Design review: a three-helix minibinder against an Rrf2 family transcriptional regulator

The binder covers a strongly basic surface of the target, made of one exposed helix, the loop leading into it, and a neighboring strand and loop. Arginines and lysines ring the patch, but between them lie an aromatic ring, a small alanine and the uncharged parts of longer side chains. A binder here has to answer positive charge and also fill shallow, greasy ground. The target is an Rrf2 family transcriptional regulator from a Nitrospirota bacterium; proteins of this family typically bind DNA through a winged helix-turn-helix domain. Everything said here about structure and binding was computed, and none of it has been measured in a laboratory.

Target sequence: MQITRETDYAIRCILYLAGKDGNSAVVGEISRDQAVPRTFAAKIMQKLHKAGLVVSTRGVKGGYTLNRTPEEITLLEIVEAIEGPISINICVIDKNSCERQPHCNVHPVWVEIRDLLVEKLRSYTLDKLINNNPPSGDNTTGRRRA

Starting design, 90 residues: SLRELERRVIAAMEELLDAANRLLGLKLYREQNGDEDDEDEEEEIRRARRAFNAARRPFKALYREYKKNGTDEELKEELDVLEEFSDDVA

In silico complex, binder last:
Amino acid sequence: MQITRETDYAIRCILYLAGKDGNSAVVGEISRDQAVPRTFAAKIMQKLHKAGLVVSTRGVKGGYTLNRTPEEITLLEIVEAIEGPISINICVIDKNSCERQPHCNVHPVWVEIRDLLVEKLRSYTLDKLINNNPPSGDNTTGRRRA
Amino acid sequence: SLRELERRVIAAMEELLDAANRLLGLKLYREQNGDEDDEDEEEEIRRARRAFNAARRPFKALYREYKKNGTDEELKEELDVLEEFSDDVA
């Protein structure tokens, strides 16, 4: 499984909003500061709006504001807003995709793996991502020991 | 020339993108607030739609020409994204 460039851009866009005063920004600002082409940023913000993650700012051309607090918005929601429902294999999300599905010995394994991925993505909120410092080999481990 | 065509399609892309964002922003804000009787808001949307349509026509002509003759694959990808976005906004 590999996230798309559009999903990577979407994560950049919404993290940028979450870090701004009032959780608000315009598409041109996002594009400049996050190195996301303006066309992609515009389309991404529309998708995030359809998913209920942002709202439009009146009177501001290309302005968007987070619709919920960064503590309430999960990485799972962002990924699903762009990619749709997460699956490891098509049979996890489309019961008619495989004739063997009622008796398939592997289908339960794909469901389990998908559920683990979903749980991990849900465990990260925007506020955690804003403050996330990738561990060096030993510093993050040291922080958690206290 | 190819460089002049490139400059013209980029300018048309930026104008259409600005017009599309304005129109979309107004439409989404109206939808969020549910006020269908605000005449000032409706007039604003009508103006934005006229500007959007006026930007879209020259963009589509230049887009078609650049897809045929252009060499910058990243620009082609951006133009494709804008063409799709503008169809959704329409």
């Amino acid at each position: 499984m590999q996230i798309t460039r559009e999903t990577d851009y979407a994560i950049r866009c919404i993290l940028y909003l979450a870090g701004k005063d009032g959780n608000s920004a315009v598409v041109g600002e996002i594009s400049r500061d996050q190195a996301v082409p303006r066309t992609f940023a515009a389309k991404i913000m529309q998708k995030l709006h359809k998913a209920g993650l942002v709202v439009s700012t009146r009177g501001v051309k290309g302005g968007y504001t987070l619709n919920r607090t960064p503590e309430e918005i999960t990485l799972l929601e962002i990924v699903e807003a762009i990619e749709g429902p997460i699956s490891i294999n098509i049979c996890v999300i489309d019961k008619n995709s495989c004739e063997r599905q009622p008796h398939c010995n592997v289908h339960p394994v794909w469901v389990e793996i998908r559920d683990l991925l979903v749980e991990k993505l849900r465990s990260y909120t925007l506020d955690k991502l804003i403050n996330n410092n990738p561990p060096s080999g030993d510093n993050t481990t040291g922080r958690r020991r206290a | 020339s190819l460089r002049e065509l490139e400059r013209r399609v980029i300018a048309a892309m930026e104008e259409l993108l600005d017009a599309a964002n304005r129109l979309l922003g107004l439409k989404l804000y109206r939808e969020q607030n549910g006020d269908e009787d605000d005449e000032d808001e409706e007039e604003e949307i009508r103006r934005a739609r006229r500007a959007f349509n006026a930007a879209r026509r020259p963009f589509k002509a230049l887009y078609r020409e650049y897809k045929k003759n252009g060499t910058d694959e990243e620009l082609k990808e951006e133009l494709d994204v804008l063409e799709e976005f503008s169809d959704d906004v329409a």

The starting design met the target with its first and third helices. On helix 1, Leu17 packed on target Arg38 and Thr39, Asp18 formed a salt bridge with target Arg38, and Leu24, Leu28 and Gln32 continued toward target Gln46, His49 and Ser56. On helix 3, Glu77 and Glu84 paired with target Arg5 and Lys43, while Val81 and Phe85 packed on the exposed helix. Each variant below was built on the running best, which at first was this design.

Variant 1. The substitution was Val81 to Asn, on helix 3. Val81 had packed on target Thr39, Phe40 and Lys43. The variant was predicted to bind more weakly, and the starting design stayed the running best. Asn81 kept only a hydrogen bond to target Lys43. A polar side chain probably makes poor use of a spot beside an aromatic ring.

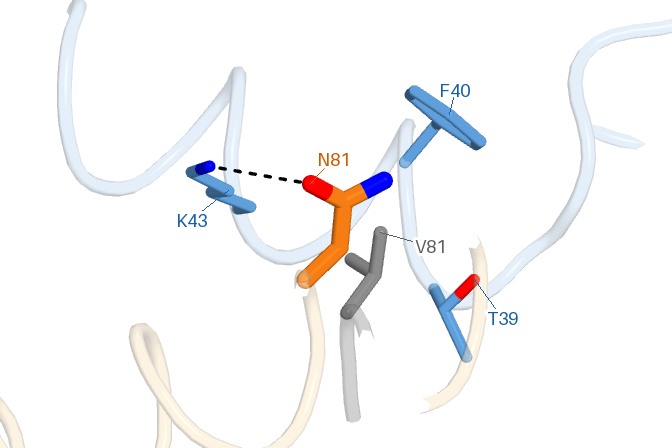
Val81 to Asn near target Thr39, Phe40 and Lys43, with the old side chain gray, the new one orange and the target's residues blue. These views use one predicted model apiece and draw its polar contacts as dashes; the text goes by what most predictions agree on, which may be fewer bonds.

Variant 2. Two substitutions came together: Leu17 to Thr on helix 1, and Asp88 to Leu near the end of helix 3. Leu17 had packed on target Arg38 and Thr39; Asp88 had only grazed target Gln46. Predicted binding was reduced, so neither was kept. Thr17 still reached the same two residues and Leu88 now packed on Gln46, but Phe85 lost its own packing there. The smaller Thr may fill less of the surface, though the pair cannot be separated.

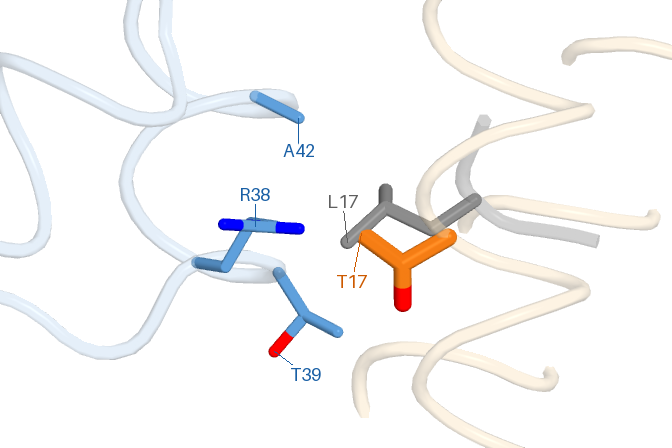
Leu17 to Thr near target Arg38, Thr39 and Ala42.

Variant 3. Leu82 to Glu changed a helix 3 residue that made only slight contact with target Thr39. The substitution was predicted to destabilize the complex severely, and the running best did not change. No dependable arrangement of the complex came out of the modelling, so the new contacts cannot be read. Placing a charge where an oily side chain had been is a plausible cause.

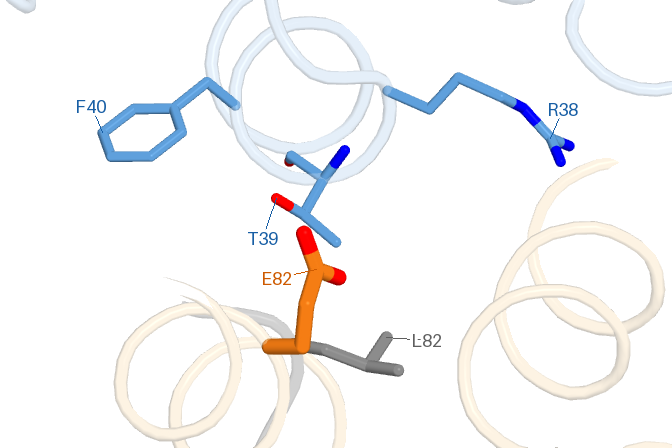
Leu82 to Glu near target Arg38, Thr39 and Phe40, with the variant laid onto the earlier design's pose.

Variant 4. On helix 2, Glu44 was replaced by His. The glutamate had lain at the margin, just brushing target Arg58. Predicted binding was unchanged, and the substitution was not carried forward. His44 made no lasting contact with the target, which suggests that the original touch contributed little.

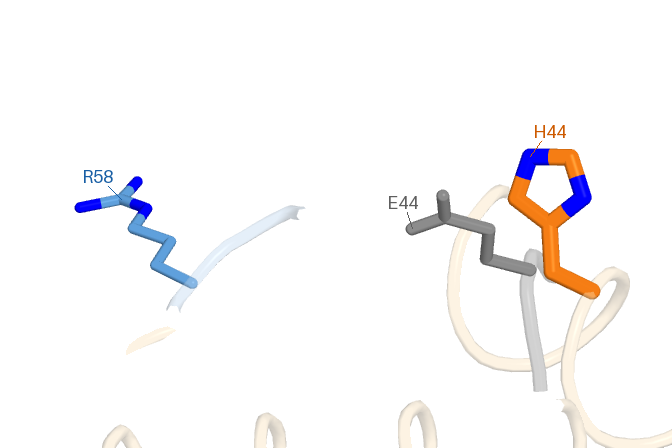
Glu44 to His near target Arg58.

Variant 5. Asp18 to Gln was combined with Glu78 to Phe. Asp18 had held the salt bridge with target Arg38, and Glu78 had lightly touched target Pro37 and Thr39. The pair was expected to reduce affinity greatly, and the starting design remained the running best. The modelled complex was too uncertain to show what either new side chain did. Losing the negative charge opposite Arg38 probably hurt, but the share due to Phe78 is unknown.

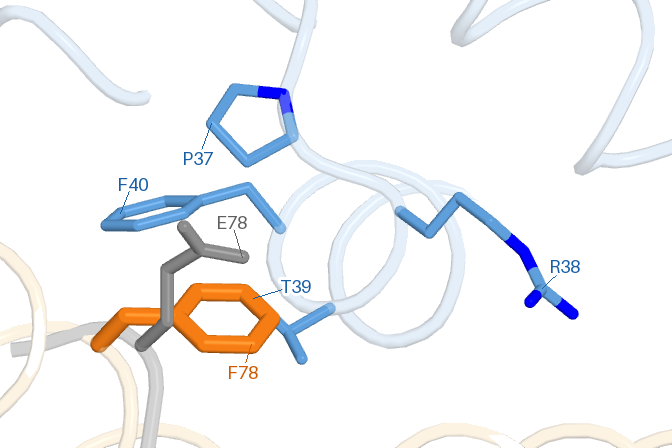
Glu78 to Phe near target Pro37, Arg38, Thr39 and Phe40, with the variant laid onto the earlier design's pose.

Variant 6. Two neighbors on helix 3 were shortened, Glu84 to Asp and Phe85 to Thr. Glu84 had formed a salt bridge with target Lys43, and Phe85 had packed on target Ala42, Lys43 and Gln46. The variant was predicted to bind more weakly and was set aside. Asp84 no longer held Lys43, and Thr85 made only glancing contact with Lys43 and Gln46. Both side chains were probably too small for their places, though their effects were not separated.

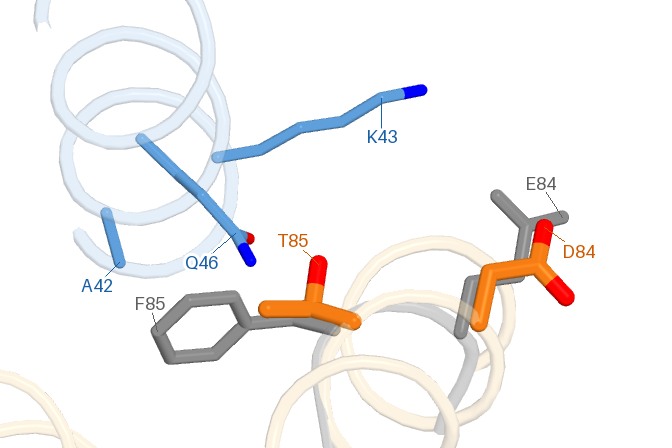
Phe85 to Thr and Glu84 to Asp near target Ala42, Lys43 and Gln46.

Variant 7. Glu31 to Asn altered a helix 1 residue with no steady contact to the target. Predicted binding was unchanged, and the running best stood. Asn31 made no steady contact either, although nearby Gln32 stopped packing on target Val55. The position seems to lie outside the working interface.

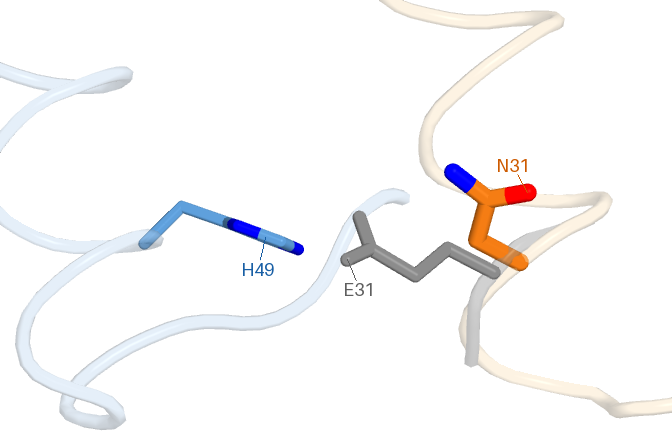
Glu31 to Asn near target His49.

Variant 8. Leu24, which packed on target Gln46 from helix 1, became Tyr. The larger ring was predicted to bind about as well as the leucine, and it was not carried forward. Tyr24 packed on the same glutamine, while Gly25 lost its backbone hydrogen bond to target Ser56 and Arg22 its packing on target Lys61. Either greasy surface appears able to cover Gln46.

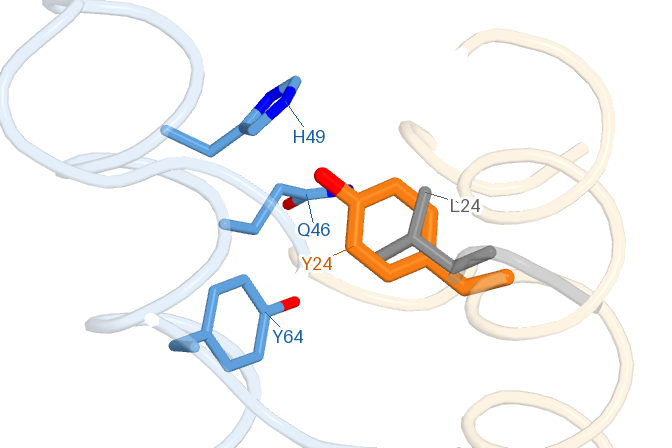
Leu24 to Tyr near target Gln46, His49 and Tyr64.

Variant 9. Here Arg22 to Lys was paired with Glu78 to Asp. Arg22 had packed on target Lys61, and Glu78 had lightly touched target Pro37 and Thr39. No change in affinity was expected, and the starting design was retained. Lys22 still packed on Lys61, and Asp78 gained a hydrogen bond to Thr39. Both substitutions conserved charge, which may be why so little shifted.

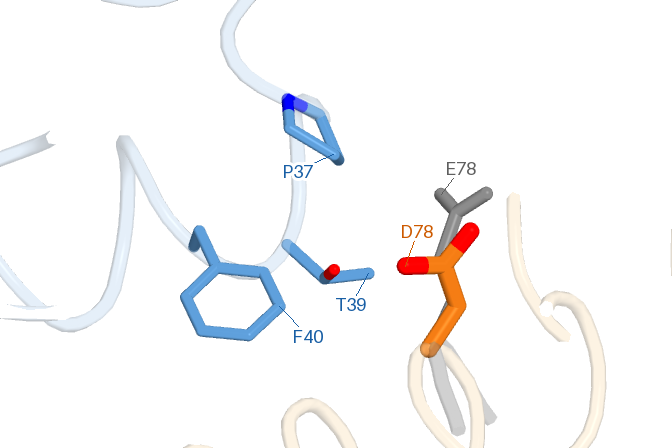
Glu78 to Asp near target Pro37, Thr39 and Phe40.

Variant 10. Glu41 to Pro, on helix 2, accompanied Glu77 to Asp, on helix 3. Glu41 had only brushed target Arg58; Glu77 had formed a salt bridge with target Arg5 and packed on target Phe40. The complex was predicted to be about as stable as before, and neither substitution was kept. Pro41 had no steady contact, while Asp77 kept the salt bridge but not the packing on Phe40. The preserved charge may explain the tolerance at 77.

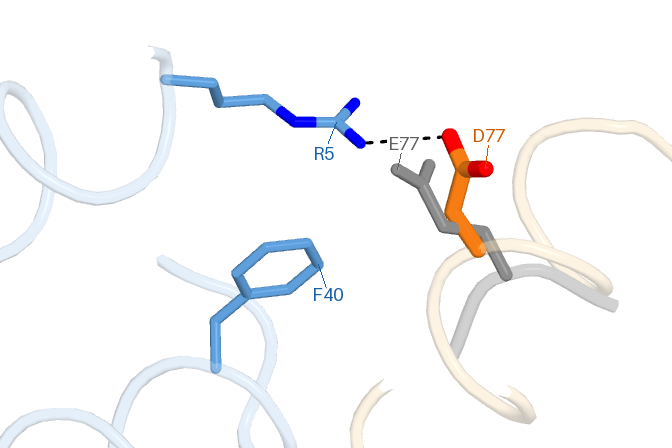
Glu77 to Asp near target Arg5 and Phe40.

Variant 11. Two glutamates became lysines, Glu31 and Glu84. Glu31 had no steady contact with the target, whereas Glu84 held the salt bridge with target Lys43. The variant was expected to reduce affinity, and the running best was unchanged. Lys31 remained without steady contact, and Lys84 scarcely met Lys43. Two positive charges repel, so Lys84 is the likelier cause, though it was not tested alone.

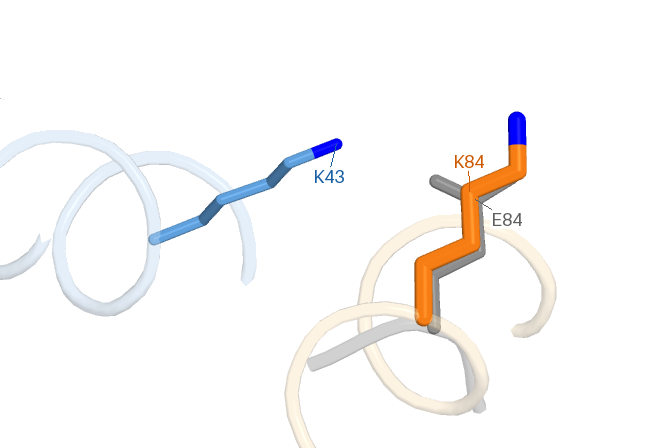
Glu84 to Lys near target Lys43.

Variant 12. Phe85 to Tyr was made alone. The phenylalanine had packed on target Ala42, Lys43 and Gln46. The substitution was predicted to stabilize the complex, and the design with Tyr85 became the running best. Tyr85 packed on the same three residues. It keeps the aromatic ring and adds a hydroxyl, which may suit the polar surroundings, but the contacts themselves do not show where the gain came from.

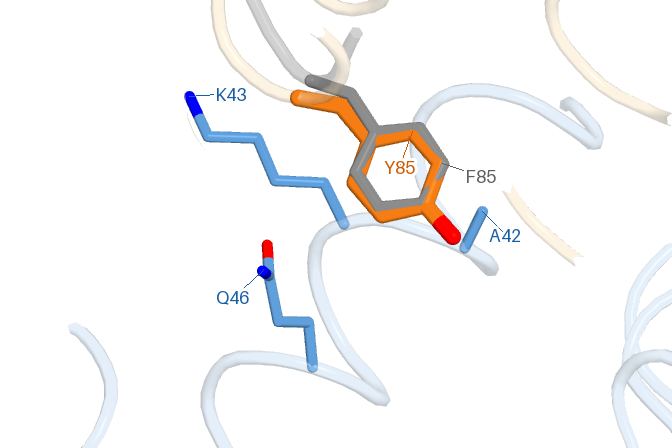
Phe85 to Tyr near target Ala42, Lys43 and Gln46.

Variant 13. On the new running best, Leu17 to Tyr was joined by Glu78 to Gln. Leu17 had packed on target Arg38 and Thr39, and Glu78 on target Pro37. Predicted binding was reduced, and both were dropped. Tyr17 still packed on Arg38 and Thr39, but Asp18 lost its salt bridge with Arg38, and Gln78 touched Pro37 and Thr39 only lightly. The bulkier ring may have disturbed that salt bridge, though the pairing leaves this open.

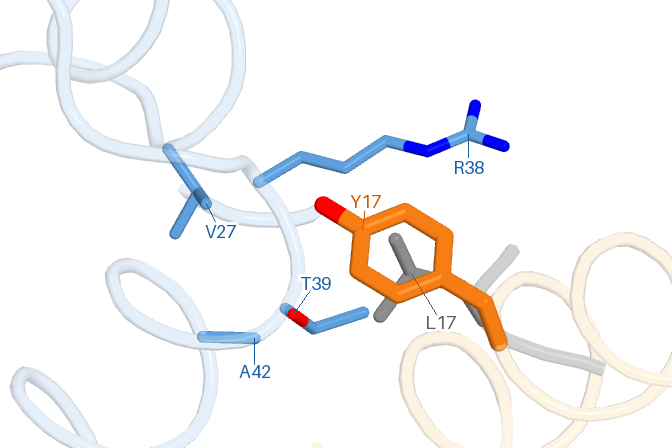
Leu17 to Tyr near target Val27, Arg38, Thr39 and Ala42.

Variant 14. Glu78 to Asp was combined with Val81 to Ile. Glu78 had packed on target Pro37, and Val81 on target Thr39, Phe40 and Lys43. The variant was predicted to bind much more weakly, leaving the Tyr85 design in place. Ile81 packed on the same residues and Asp78 hydrogen-bonded to Thr39, while on helix 1 Gln32 lost its hydrogen bond to target His49. These contacts do not account for so large a drop.

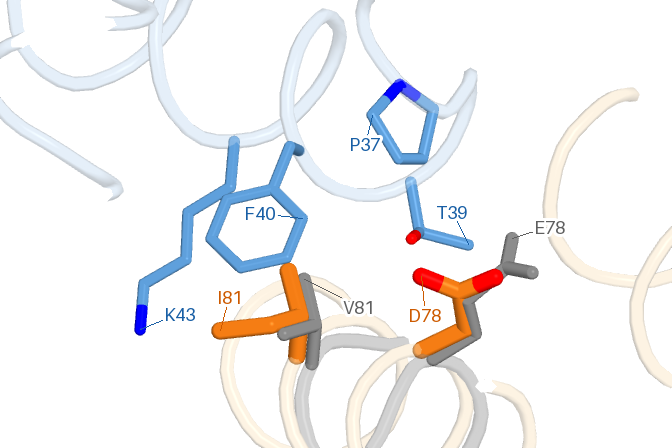
Val81 to Ile and Glu78 to Asp near target Pro37, Thr39, Phe40 and Lys43.

Variant 15. Gly25 to Tyr, on helix 1, came with Glu78 to Gln, on helix 3. Gly25 had only grazed target Ser56, and Glu78 had packed on target Pro37. This pair was predicted to bind more tightly, and both substitutions joined Tyr85 in the running best. Tyr25 packed on target Val60 and Lys61, and Gln78 on Pro37 and Thr39, although Gln32 lost its hydrogen bond to His49. A large ring probably covers loop surface that glycine cannot, but the two effects were not isolated.

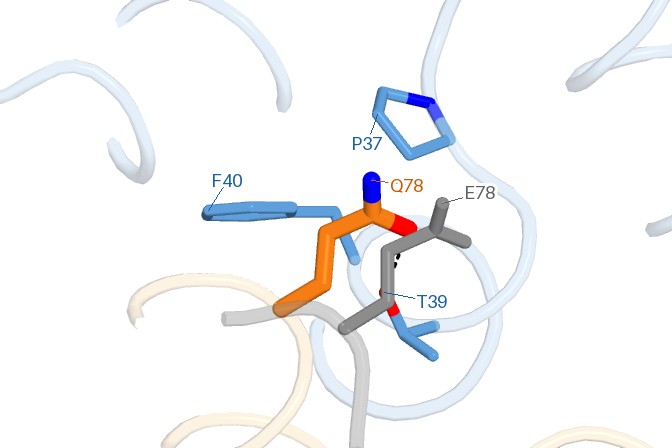
Glu78 to Gln near target Pro37, Thr39 and Phe40.

Variant 16. Arg22 and Glu77 were both replaced by Ala. Arg22 now made only slight contact with target Lys61, while Glu77 held the salt bridge with target Arg5 and packed on target Phe40. Predicted binding was improved, and both alanines were carried forward. Ala77 barely reached Arg5 and Phe40, but the binder's Glu74 formed a new salt bridge with Arg5. That replacement may have made the loss of Glu77 affordable; removing a positive charge near Lys61 may also have helped.

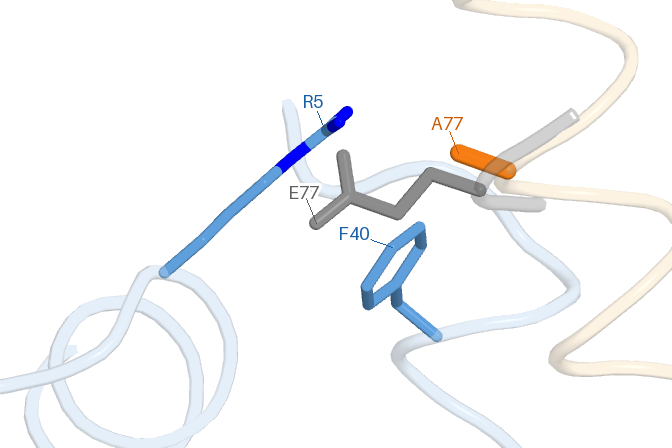
Glu77 to Ala near target Arg5 and Phe40.

Variant 17. Two earlier substitutions were reversed, Tyr25 to Gly and Tyr85 to Phe. Tyr25 had packed on target Val60 and Lys61, and Tyr85 on target Ala42, Lys43 and Gln46. The reversal was predicted to destabilize the complex, so both tyrosines stayed. Gly25 regained a backbone hydrogen bond to Ser56, and Phe85 packed as Tyr85 had. The lost ring at 25 is one likely reason, though the pair hides each share.

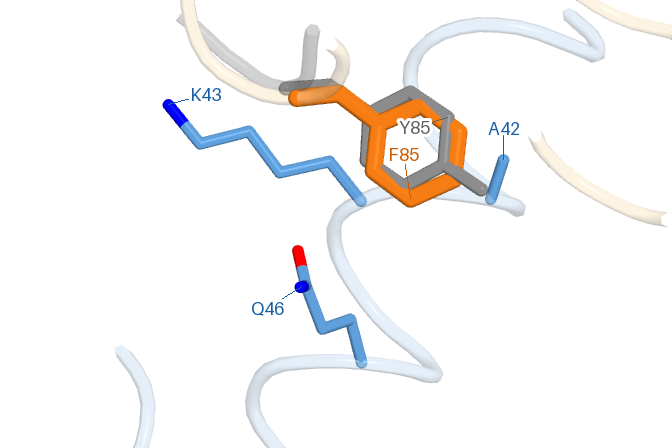
Tyr85 to Phe near target Ala42, Lys43 and Gln46.

The overall best was therefore the design from variant 16, with Ala22, Tyr25, Ala77, Gln78 and Tyr85. It was predicted to bind much more tightly than the starting design.

Final design: SLRELERRVIAAMEELLDAANALLYLKLYREQNGDEDDEDEEEEIRRARRAFNAARRPFKALYREYKKNGTDEELKAQLDVLEEYSDDVA

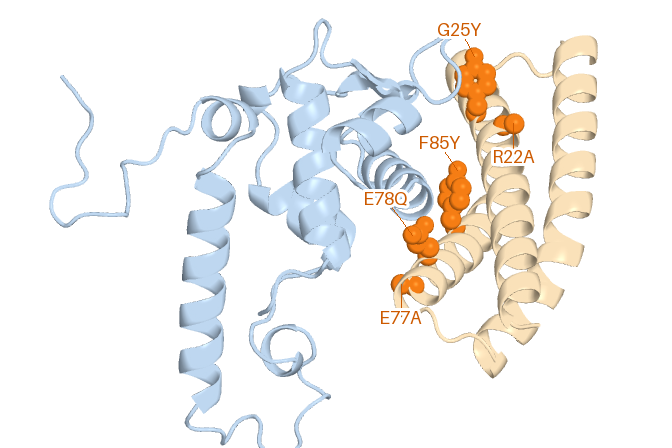
The whole final complex, with the target pale blue, the binder pale orange and the side chains that differ from the start as orange spheres.

What this target wants, as far as the predictions favor anything, is acid against its basic residues and well-fitted greasy or aromatic side chains between them. On helix 3, position 85 carries much of the interface. An aromatic ring is favored there, tyrosine over phenylalanine, and threonine fell short in a paired test. Position 81 favors valine: asparagine alone weakened predicted binding, and isoleucine did badly in a pair. Position 82 should stay greasy, since glutamate was strongly disfavored.

Acids are favored at 18, facing target Arg38, and at 84, facing target Lys43, where glutamate looked better than aspartate or lysine, though only in paired tests. Target Arg5 also calls for an acid, but either Glu77 or Glu74 seems able to supply it.

On helix 1, leucine is favored at 17 over threonine or tyrosine, again from pairs, while 24 accepts leucine or tyrosine. Tyrosine at 25 is favored for covering target Val60 and Lys61. Position 78 depends on its partners: glutamine appeared in both a weaker and a stronger pair, so it deserves a test alone. Positions 31 and 44 tolerated change and offer little leverage. The main things to avoid are a lysine facing target Lys43, a charge at 82, and small or polar replacements where the binder packs on the exposed helix.